Designing a minibinder against a gammaproteobacterial sulfurtransferase

The binder covers two neighbouring patches on a sulfurtransferase from Gammaproteobacteria. One consists of two helices and their connecting loop, and is rich in histidine, arginine and aromatic side chains. The other includes a helix with a glutamate near its start and a nearby stretch bearing phenylalanine and proline.

Target sequence: METATIEDVVFDEYGFLANPGAWDRELAESIAGDLGIERLTEDHWRLIDYVREHWQRCRAIHPAQQICRHFGLDKKCVWRLFVGPLELWKVAGLPYPGTEAYTYMENEDPLSPPFPHALTGFTGSSPPGSPGHGRST

Starting binder, 87 residues: GLSKEDAQAVLDEMKELFRPYLPPPEYDIDEILANLEEEKAFHRRVTKDAPNPGDPDDLEVQKQLAKDVIMMMYIQYLEAQRQAAQQ

Structure prediction before any mutation:
């Protein structure tokens, strides 16, 4: 009996691929198109392959700014190429990474240090330099 | 590679950044350094054909990679704590 390998494409409620074996480059291009990414260039594929291999090895997300540095790209490259870290994750066909990792990717800021001030940029307290702190001018 | 002294300094800096959140567990410097070497090896492999790759042996690159390692470990720790609280 000759059978093609067929895996159902299943997305969870957040839009992440639930069955990792269904992923291939054609699916990645389809997901990217749905997200408004016109074409997956060589730099796109480098970042996609990076996050897929990293997740397979470590089961951890990697700060998006630092992925860019690995390839000598500008620190905003993930936001420029993929809209943001969540979109890169979806195009890479990776599963929901857990609430903490999801929250980090959702809130990572390309203009700030990769952690926690970007993640907690809503401290609301009076950091040095707030209007009430009295930075001299 | 990155010295234990430099790795400890990076860890101390990261622990200060974690202060408003859940206290991190005690991280083993040797584990951090081992993960750093794995990240450097991964970096060399995946950037082999990149037009302008970073140098994983540069001191500032290694410090940043160590921060990334600690960040990844901390996010995993937070997720494990969430899952434990749900059980």
């Amino acid at each position: 009996m000759e059978t093609a390998t067929i895996e159902d494409v299943v997305f969870d409620e957040y839009g992440f691929l639930a069955n990792p074996g269904a992923w291939d480059r054609e699916l990645a291009e389809s997901i990217a198109g749905d997200l408004g990414i016109e074409r997956l260039t060589e730099d796109h594929w480098r970042l996609i392959d990076y996050v897929r291999e990293h997740w397979q090895r470590c089961r951890a997300i990697h700060p998006a700014q630092q992925i860019c540095r690995h390839f000598g790209l500008d620190k905003k490259c993930v936001w420029r190429l993929f809209v943001g870290p969540l979109e890169l994750w979806k195009v890479a066909g990776l599963p929901y990474p857990g609430t903490e990792a999801y929250t980090y990717m959702e809130n990572e800021d390309p203009l700030s240090p990769p952690f926690p001030h970007a993640l907690t940029g809503f401290t609301g307290s009076s950091p040095p330099g707030s209007p009430g702190h009295g930075r001299s001018t | 590679g990155l010295s234990k002294e430099d790795a400890q300094a990076v860890l101390d800096e990261m622990k200060e950044l974690f202060r408003p959140y859940l206290p991190p567990p005690e991280y083993d410097i040797d584990e951090i350094l081992a993960n750093l070497e794995e990240e450097k090896a991964f970096h060399r492999r995946v950037t082999k054909d990149a037009p302008n790759p970073g140098d994983p042996d540069d001191l500032e690159v290694q410090k940043q990679l160590a921060k990334d390692v600690i960040m990844m470990m901390y996010i995993q720790y937070l997720e494990a704590q969430r899952q434990a609280a749900q059980q």

The binder's second helix and the loop after it lie against the first patch, its first helix reaches the second patch, and its third helix spans both. All structures and binding changes here come from computation, not from laboratory measurement. Each variant is made from the best design so far, called the parent, and compared with it. Replacements are always in the binder.

1. Glutamate 39 to threonine alters a second-helix residue that hydrogen-bonds to the target's His54 and forms a salt bridge with its Arg57. The variant is predicted to bind far worse, with no reliable placement on the target. Threonine, short and neutral, probably cannot maintain either interaction.

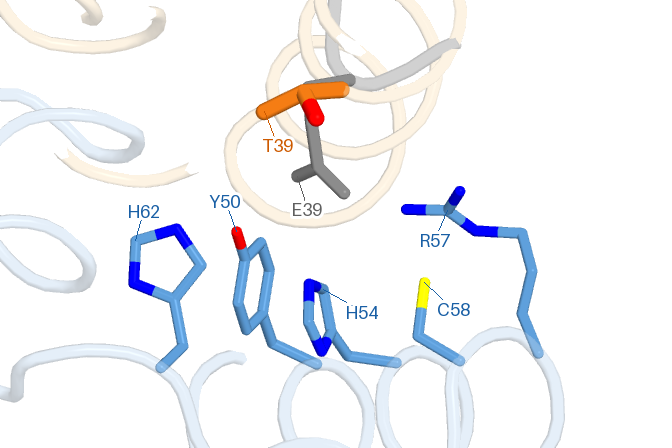
Glutamate 39 (gray) to threonine (orange), overlaid on the parent's pose, with target residues including His54 and Arg57 in blue. In every panel, a dashed line is a polar contact in that particular model; the text follows the consensus of the predictions, so the two can differ.

2. Phenylalanine 42 to glutamine replaces a second-helix ring that rests against target Tyr50, Glu53, His54 and Arg57. Predicted binding is far worse, and the arrangement of the complex becomes uncertain. A flexible polar amide is likely a poor substitute for a broad face that covers this side of the target helix.

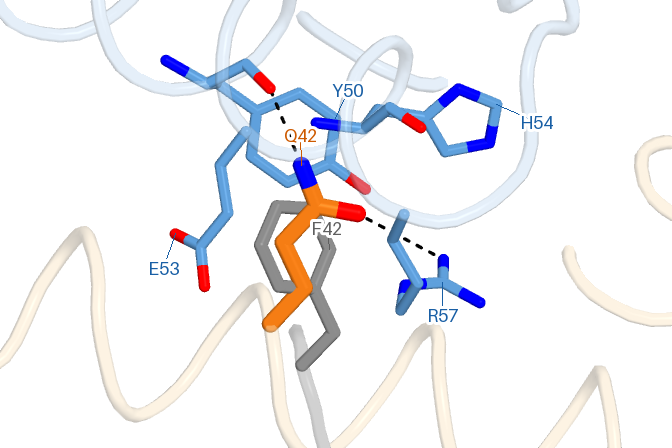
Phenylalanine 42 to glutamine, with target Tyr50, Glu53, His54 and Arg57.

3. Proline 51 to tyrosine is paired with glutamine 76 to aspartate. The loop proline grazes target Arg46, while the third-helix glutamine hydrogen-bonds to the target backbone at Cys58 and Arg59. The pair is predicted to bind far worse and yields no dependable complex. Aspartate is shorter and cannot donate hydrogen bonds as glutamine does, but losing proline's rigidity could also matter.

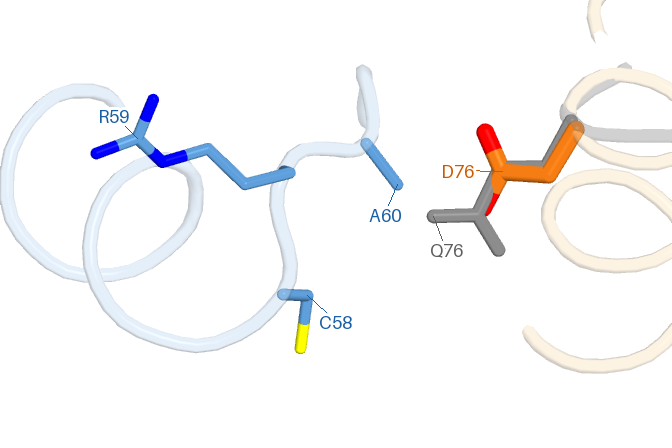
Glutamine 76 to aspartate, overlaid on the parent's pose, with target Cys58, Arg59 and Ala60.

4. Leucine 17 to methionine and tyrosine 21 to lysine change the first helix and the following loop. Both original residues lean on target Pro116, and the tyrosine also hydrogen-bonds to its backbone. This variant is predicted to bind worse. Methionine now meets target Phe115, and lysine forms a salt bridge with target Glu100, apparently too little to repay the lost hold on Pro116.

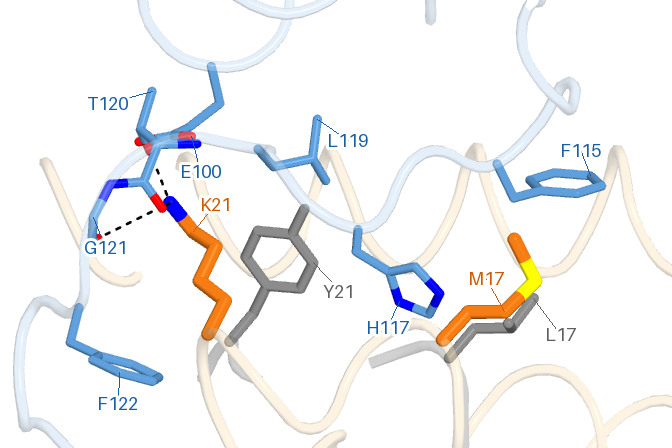
Leucine 17 to methionine and tyrosine 21 to lysine, with the parent overlaid on the new pose, near target Glu100 and Phe115.

5. Isoleucine 75 to histidine affects a third-helix residue nestled among target Ile61, Glu100, Ala101 and Tyr104. The result is predicted to bind far worse, and its position on the target is unresolved. This largely nonpolar site probably suits isoleucine's compact shape better than a polar ring.

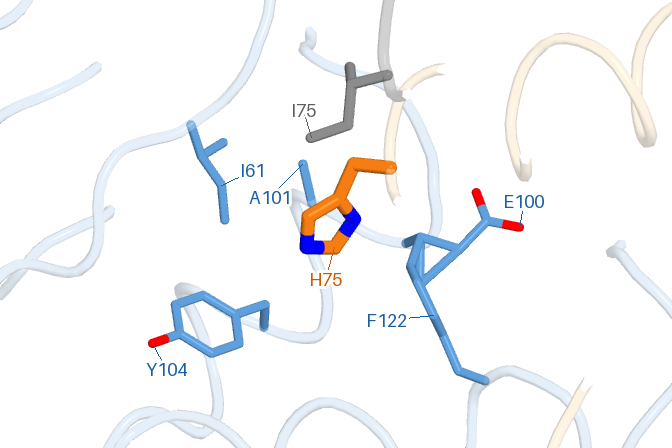
Isoleucine 75 to histidine, with target Ile61, Glu100, Ala101 and Tyr104.

6. Glycine 54 to glutamine adds a side chain where the loop after the second helix only brushes target Arg69 and His70. The variant is predicted to bind better and becomes the parent. Glutamine lies against both residues, and its backbone hydrogen-bonds to that of His70. This anchoring seems to outweigh the loss of hydrogen bonds from binder Tyr21 and Asp49.

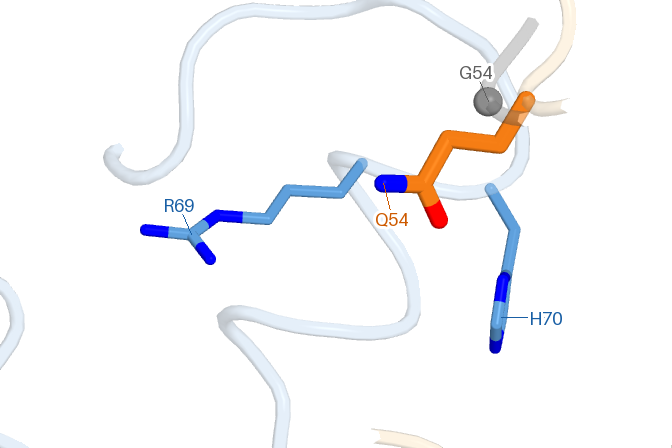
Glycine 54 to glutamine, with target Arg69 and His70.

7. Methionine 72 to arginine puts a charge on the third helix, where methionine contacts target His54, Ala60, Ile61 and His62. Predicted binding is about the same, so the parent stays. Arginine rests on target Cys58 and Ala60, close to the like charge of Arg57. Its long, flexible stem may stand in for methionine well enough to offset that repulsion.

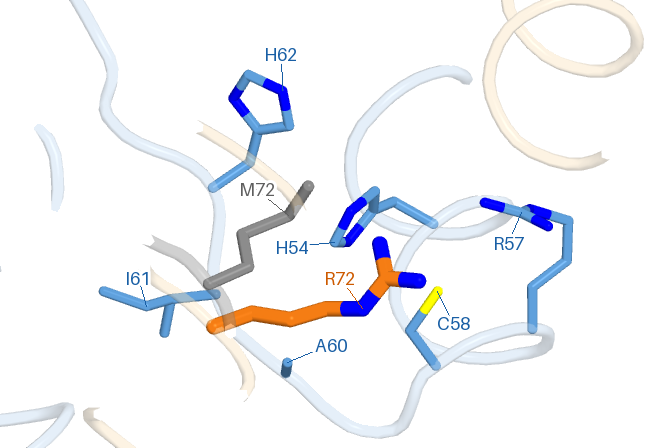
Methionine 72 to arginine, with target His54, Arg57, Cys58 and Ala60.

8. Proline 53 to isoleucine accompanies glutamine 54 to aspartate in the loop. The proline skims target His70, Phe71 and Gly72, and the glutamine holds target Arg69 and His70. Together they give a variant predicted to bind worse. Isoleucine finds no lasting contact, while aspartate gains a salt bridge with Arg69 but lets go of His70. That trade or a looser loop could be responsible.

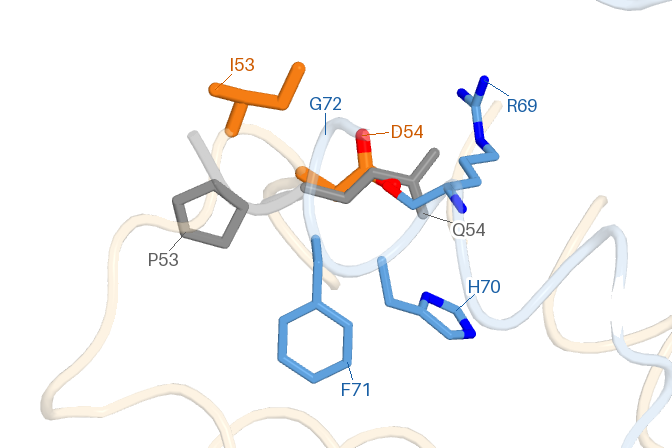
Proline 53 to isoleucine and glutamine 54 to aspartate, with target Arg69, His70, Phe71 and Gly72.

9. Methionine 72 to leucine exchanges one nonpolar residue for another beside target His54, Ala60, Ile61 and His62. This variant is predicted to bind far worse. Leucine keeps Ala60 and Ile61 but misses both histidines. Arginine is tolerated without those histidine contacts, so length and flexibility may matter more here than hydrophobicity or any one partner.

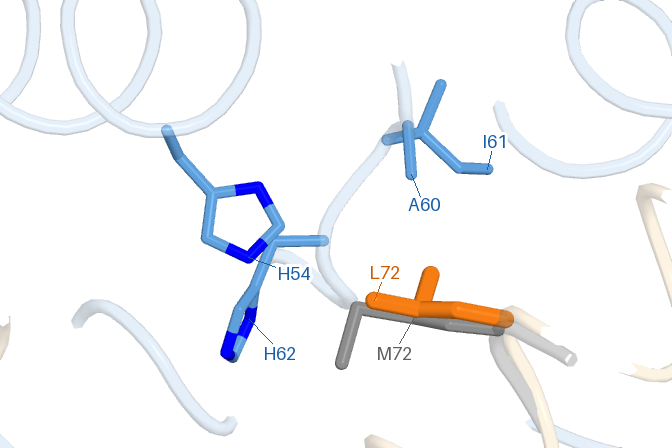
Methionine 72 to leucine, with target His54, Ala60, Ile61 and His62.

10. Leucine 78 to valine shortens a third-helix side chain that touches target Glu100 and Leu119. Binding is predicted to be far worse. Valine reaches only Glu100, and binder Asp68 and Met71 also lose contacts, although binder His43 and Arg82 gain some. Shorter reach and valine's weaker preference for helices may unsettle the way this helix sits.

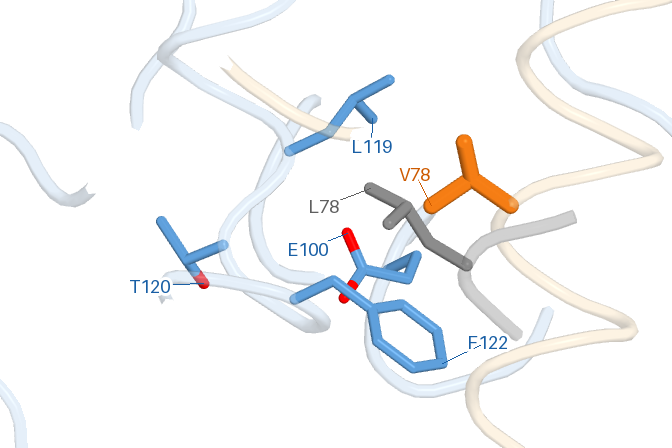
Leucine 78 to valine, with target Glu100, Leu119, Thr120 and Phe122.

11. Methionine 72 to histidine places a ring where the flexible chain meets target His54, Ala60, Ile61 and His62. The variant is predicted to bind worse. Histidine retains only Ala60, which fits a preference for long, adaptable side chains, though the contacts do not explain why it fares less badly than leucine.

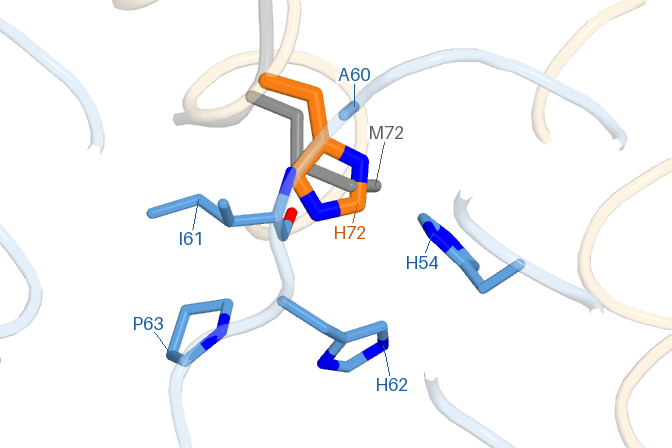
Methionine 72 to histidine, with target His54, Ala60, Ile61 and His62.

12. Glutamine 54 to isoleucine changes the loop residue that lies along target Arg69 and His70 and bonds to the latter's backbone. It is predicted to bind far worse, and no trustworthy complex emerges. Branching next to the backbone may obstruct a loop shape that glycine and glutamine both allow.

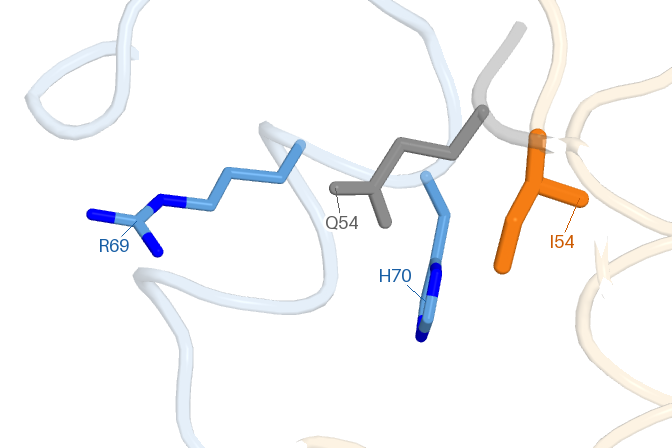
Glutamine 54 to isoleucine, overlaid on the parent's pose, with target Arg69 and His70.

13. Glutamate 39 to arginine reverses the charge of the residue paired with target His54 and Arg57. Predicted binding is far worse, with no settled placement of the binder. Repulsion from Arg57 is plausible, but neutral threonine also does poorly, so the shared cause is probably loss of the carboxylate's interactions.

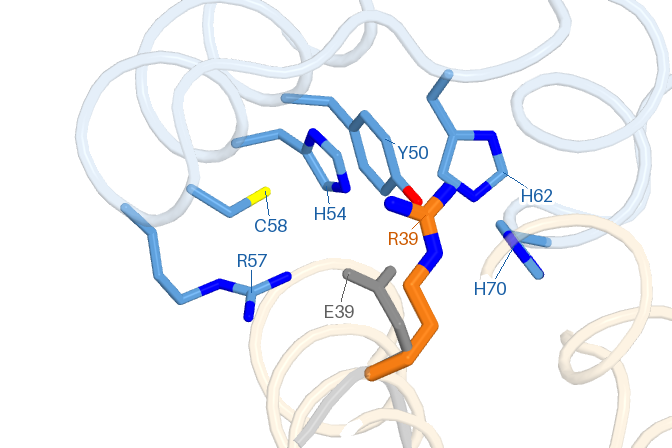
Glutamate 39 to arginine, overlaid on the parent's pose, with target His54, Arg57 and His62.

14. Glutamine 64 to serine trims a third-helix residue that rests against target Gln66. The variant is predicted to bind worse. Serine hydrogen-bonds to Gln66, and the other contacts are unchanged. An added polar bond seems not to make up for the surface that the longer side chain covers.

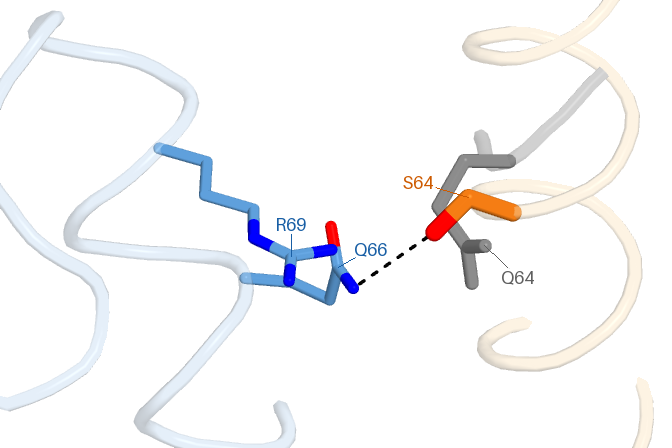
Glutamine 64 to serine, with target Gln66 and Arg69.

15. Aspartate 68 to lysine reverses a third-helix charge next to target His62, Pro63 and Gln66. This variant is predicted to bind far worse and cannot be positioned with confidence. Lysine may be too long for the site, and its side chain cannot accept hydrogen bonds from the polar groups there.

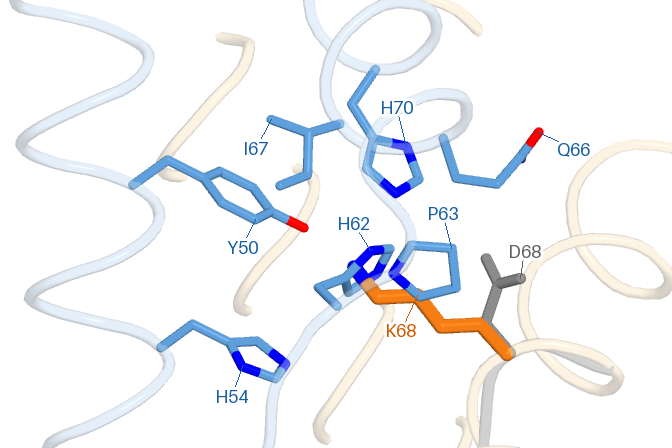
Aspartate 68 to lysine, overlaid on the parent's pose, with target His62, Pro63, Gln66 and His70.

16. Isoleucine 75 to methionine removes the branch from the side chain set among target Ile61, Glu100, Ala101 and Tyr104. The prediction is for worse binding. Methionine touches only Tyr104, and binder Met72 loses target Ile61. Taken with the histidine variant, this suggests that shape matters here as well as nonpolar character.

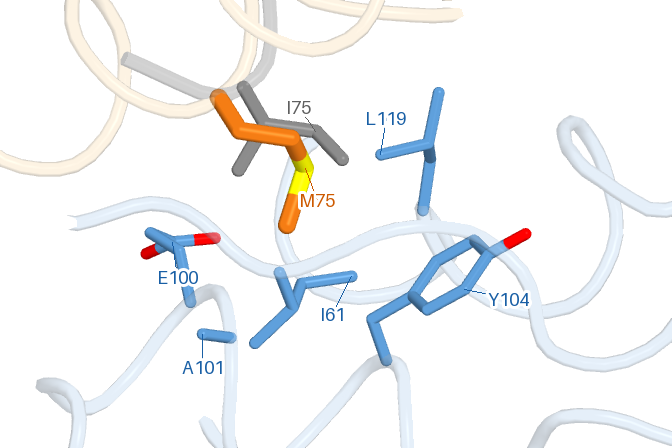
Isoleucine 75 to methionine, with target Ile61, Glu100, Ala101 and Tyr104.

17. Valine 46 to alanine shrinks a second-helix residue in contact with target Tyr50. The variant is predicted to bind better and becomes the parent, keeping Gln54. Alanine still meets Tyr50. Elsewhere, binder Arg82 gains a hydrogen bond to the backbone of target Gly121, and binder Met71 loses target Pro114. Alanine favors helices and may allow a closer fit, but the contacts leave the cause open.

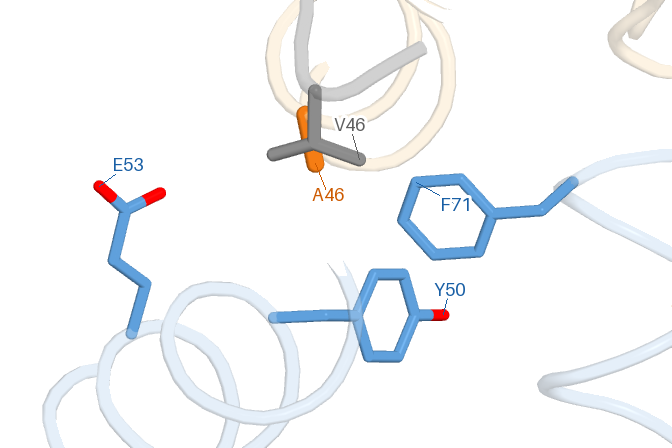
Valine 46 to alanine, with target Tyr50, Glu53 and Phe71.

18. Glutamate 79 to arginine and arginine 82 to methionine alter the end of the third helix. The glutamate touches target Gly98 and Glu100 and hydrogen-bonds to the backbone of Thr99 and Glu100. The original arginine touches target Thr99 and Phe122, forms a salt bridge with Glu100 and bonds to the Gly121 backbone. The pair is predicted to bind far worse. Both new residues meet target Phe122, and Arg79 bonds to the backbone of target Pro97. Glutamate probably caps the start of a target helix, but losing that role cannot be separated from losing the salt bridge.

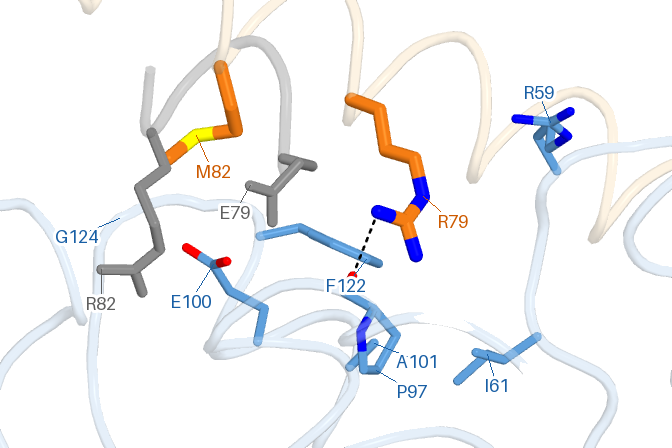
Glutamate 79 to arginine and arginine 82 to methionine, with target Pro97, Glu100 and Phe122.

19. Proline 53 to alanine comes with methionine 71 to phenylalanine. The loop proline lightly touches target His70, Phe71 and Gly72, and the third-helix methionine rests on target Phe115. This variant is predicted to bind better, and both replacements are kept. Alanine stays at the margin, while the new ring spans target Ile61, Pro63, Tyr104 and Phe115, taking over Ile61 and Tyr104 from binder Ile75. Fuller nonpolar packing is a plausible reason, although neither replacement is tested alone.

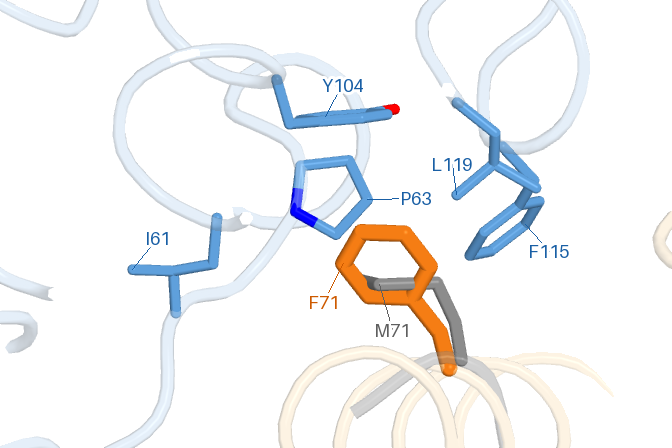
Methionine 71 to phenylalanine, with target Ile61, Pro63, Tyr104 and Phe115.

The best design overall is variant 19, which is predicted to bind far better than the starting binder and has a confidently modelled interface. It carries valine 46 to alanine, proline 53 to alanine, glycine 54 to glutamine and methionine 71 to phenylalanine.

Final binder: GLSKEDAQAVLDEMKELFRPYLPPPEYDIDEILANLEEEKAFHRRATKDAPNAQDPDDLEVQKQLAKDVIFMMYIQYLEAQRQAAQQ

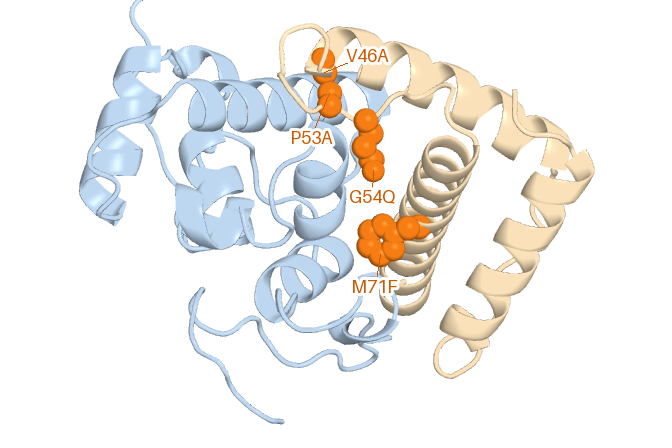
The final complex, with the target in pale blue, the binder in pale orange and side chains that differ from the start as orange spheres.

On the binder's second helix, the predictions favor glutamate at 39, which in the final design hydrogen-bonds to target His54 and His62. They also favor an aromatic face at 42 and a small residue at 46, both against target Tyr50. In the following loop, they prefer glutamine at 54, lying along target Arg69 and His70.

On the third helix, the favored pattern begins with glutamine at 64 and a short acid at 68 beside target Gln66. A long, flexible side chain suits 72, while isoleucine at 75 and leucine at 78 fit around target Glu100. Phenylalanine at 71, reaching between target Ile61 and Phe115, is favored together with alanine at 53. Binder Gln76, Glu79 and Arg82 supply bonds to the target backbone and a salt bridge, and binder Leu17 and Tyr21 hold target Pro116, though the evidence for keeping these comes only from paired replacements.

The predictions argue against positive charge at 39 or 68, polar substitutes at 42 or 75, isoleucine at 54, and shorter side chains at 39, 64, 72 or 78. They also suggest that a new salt bridge or hydrogen bond is a poor trade on this surface when it costs existing close packing.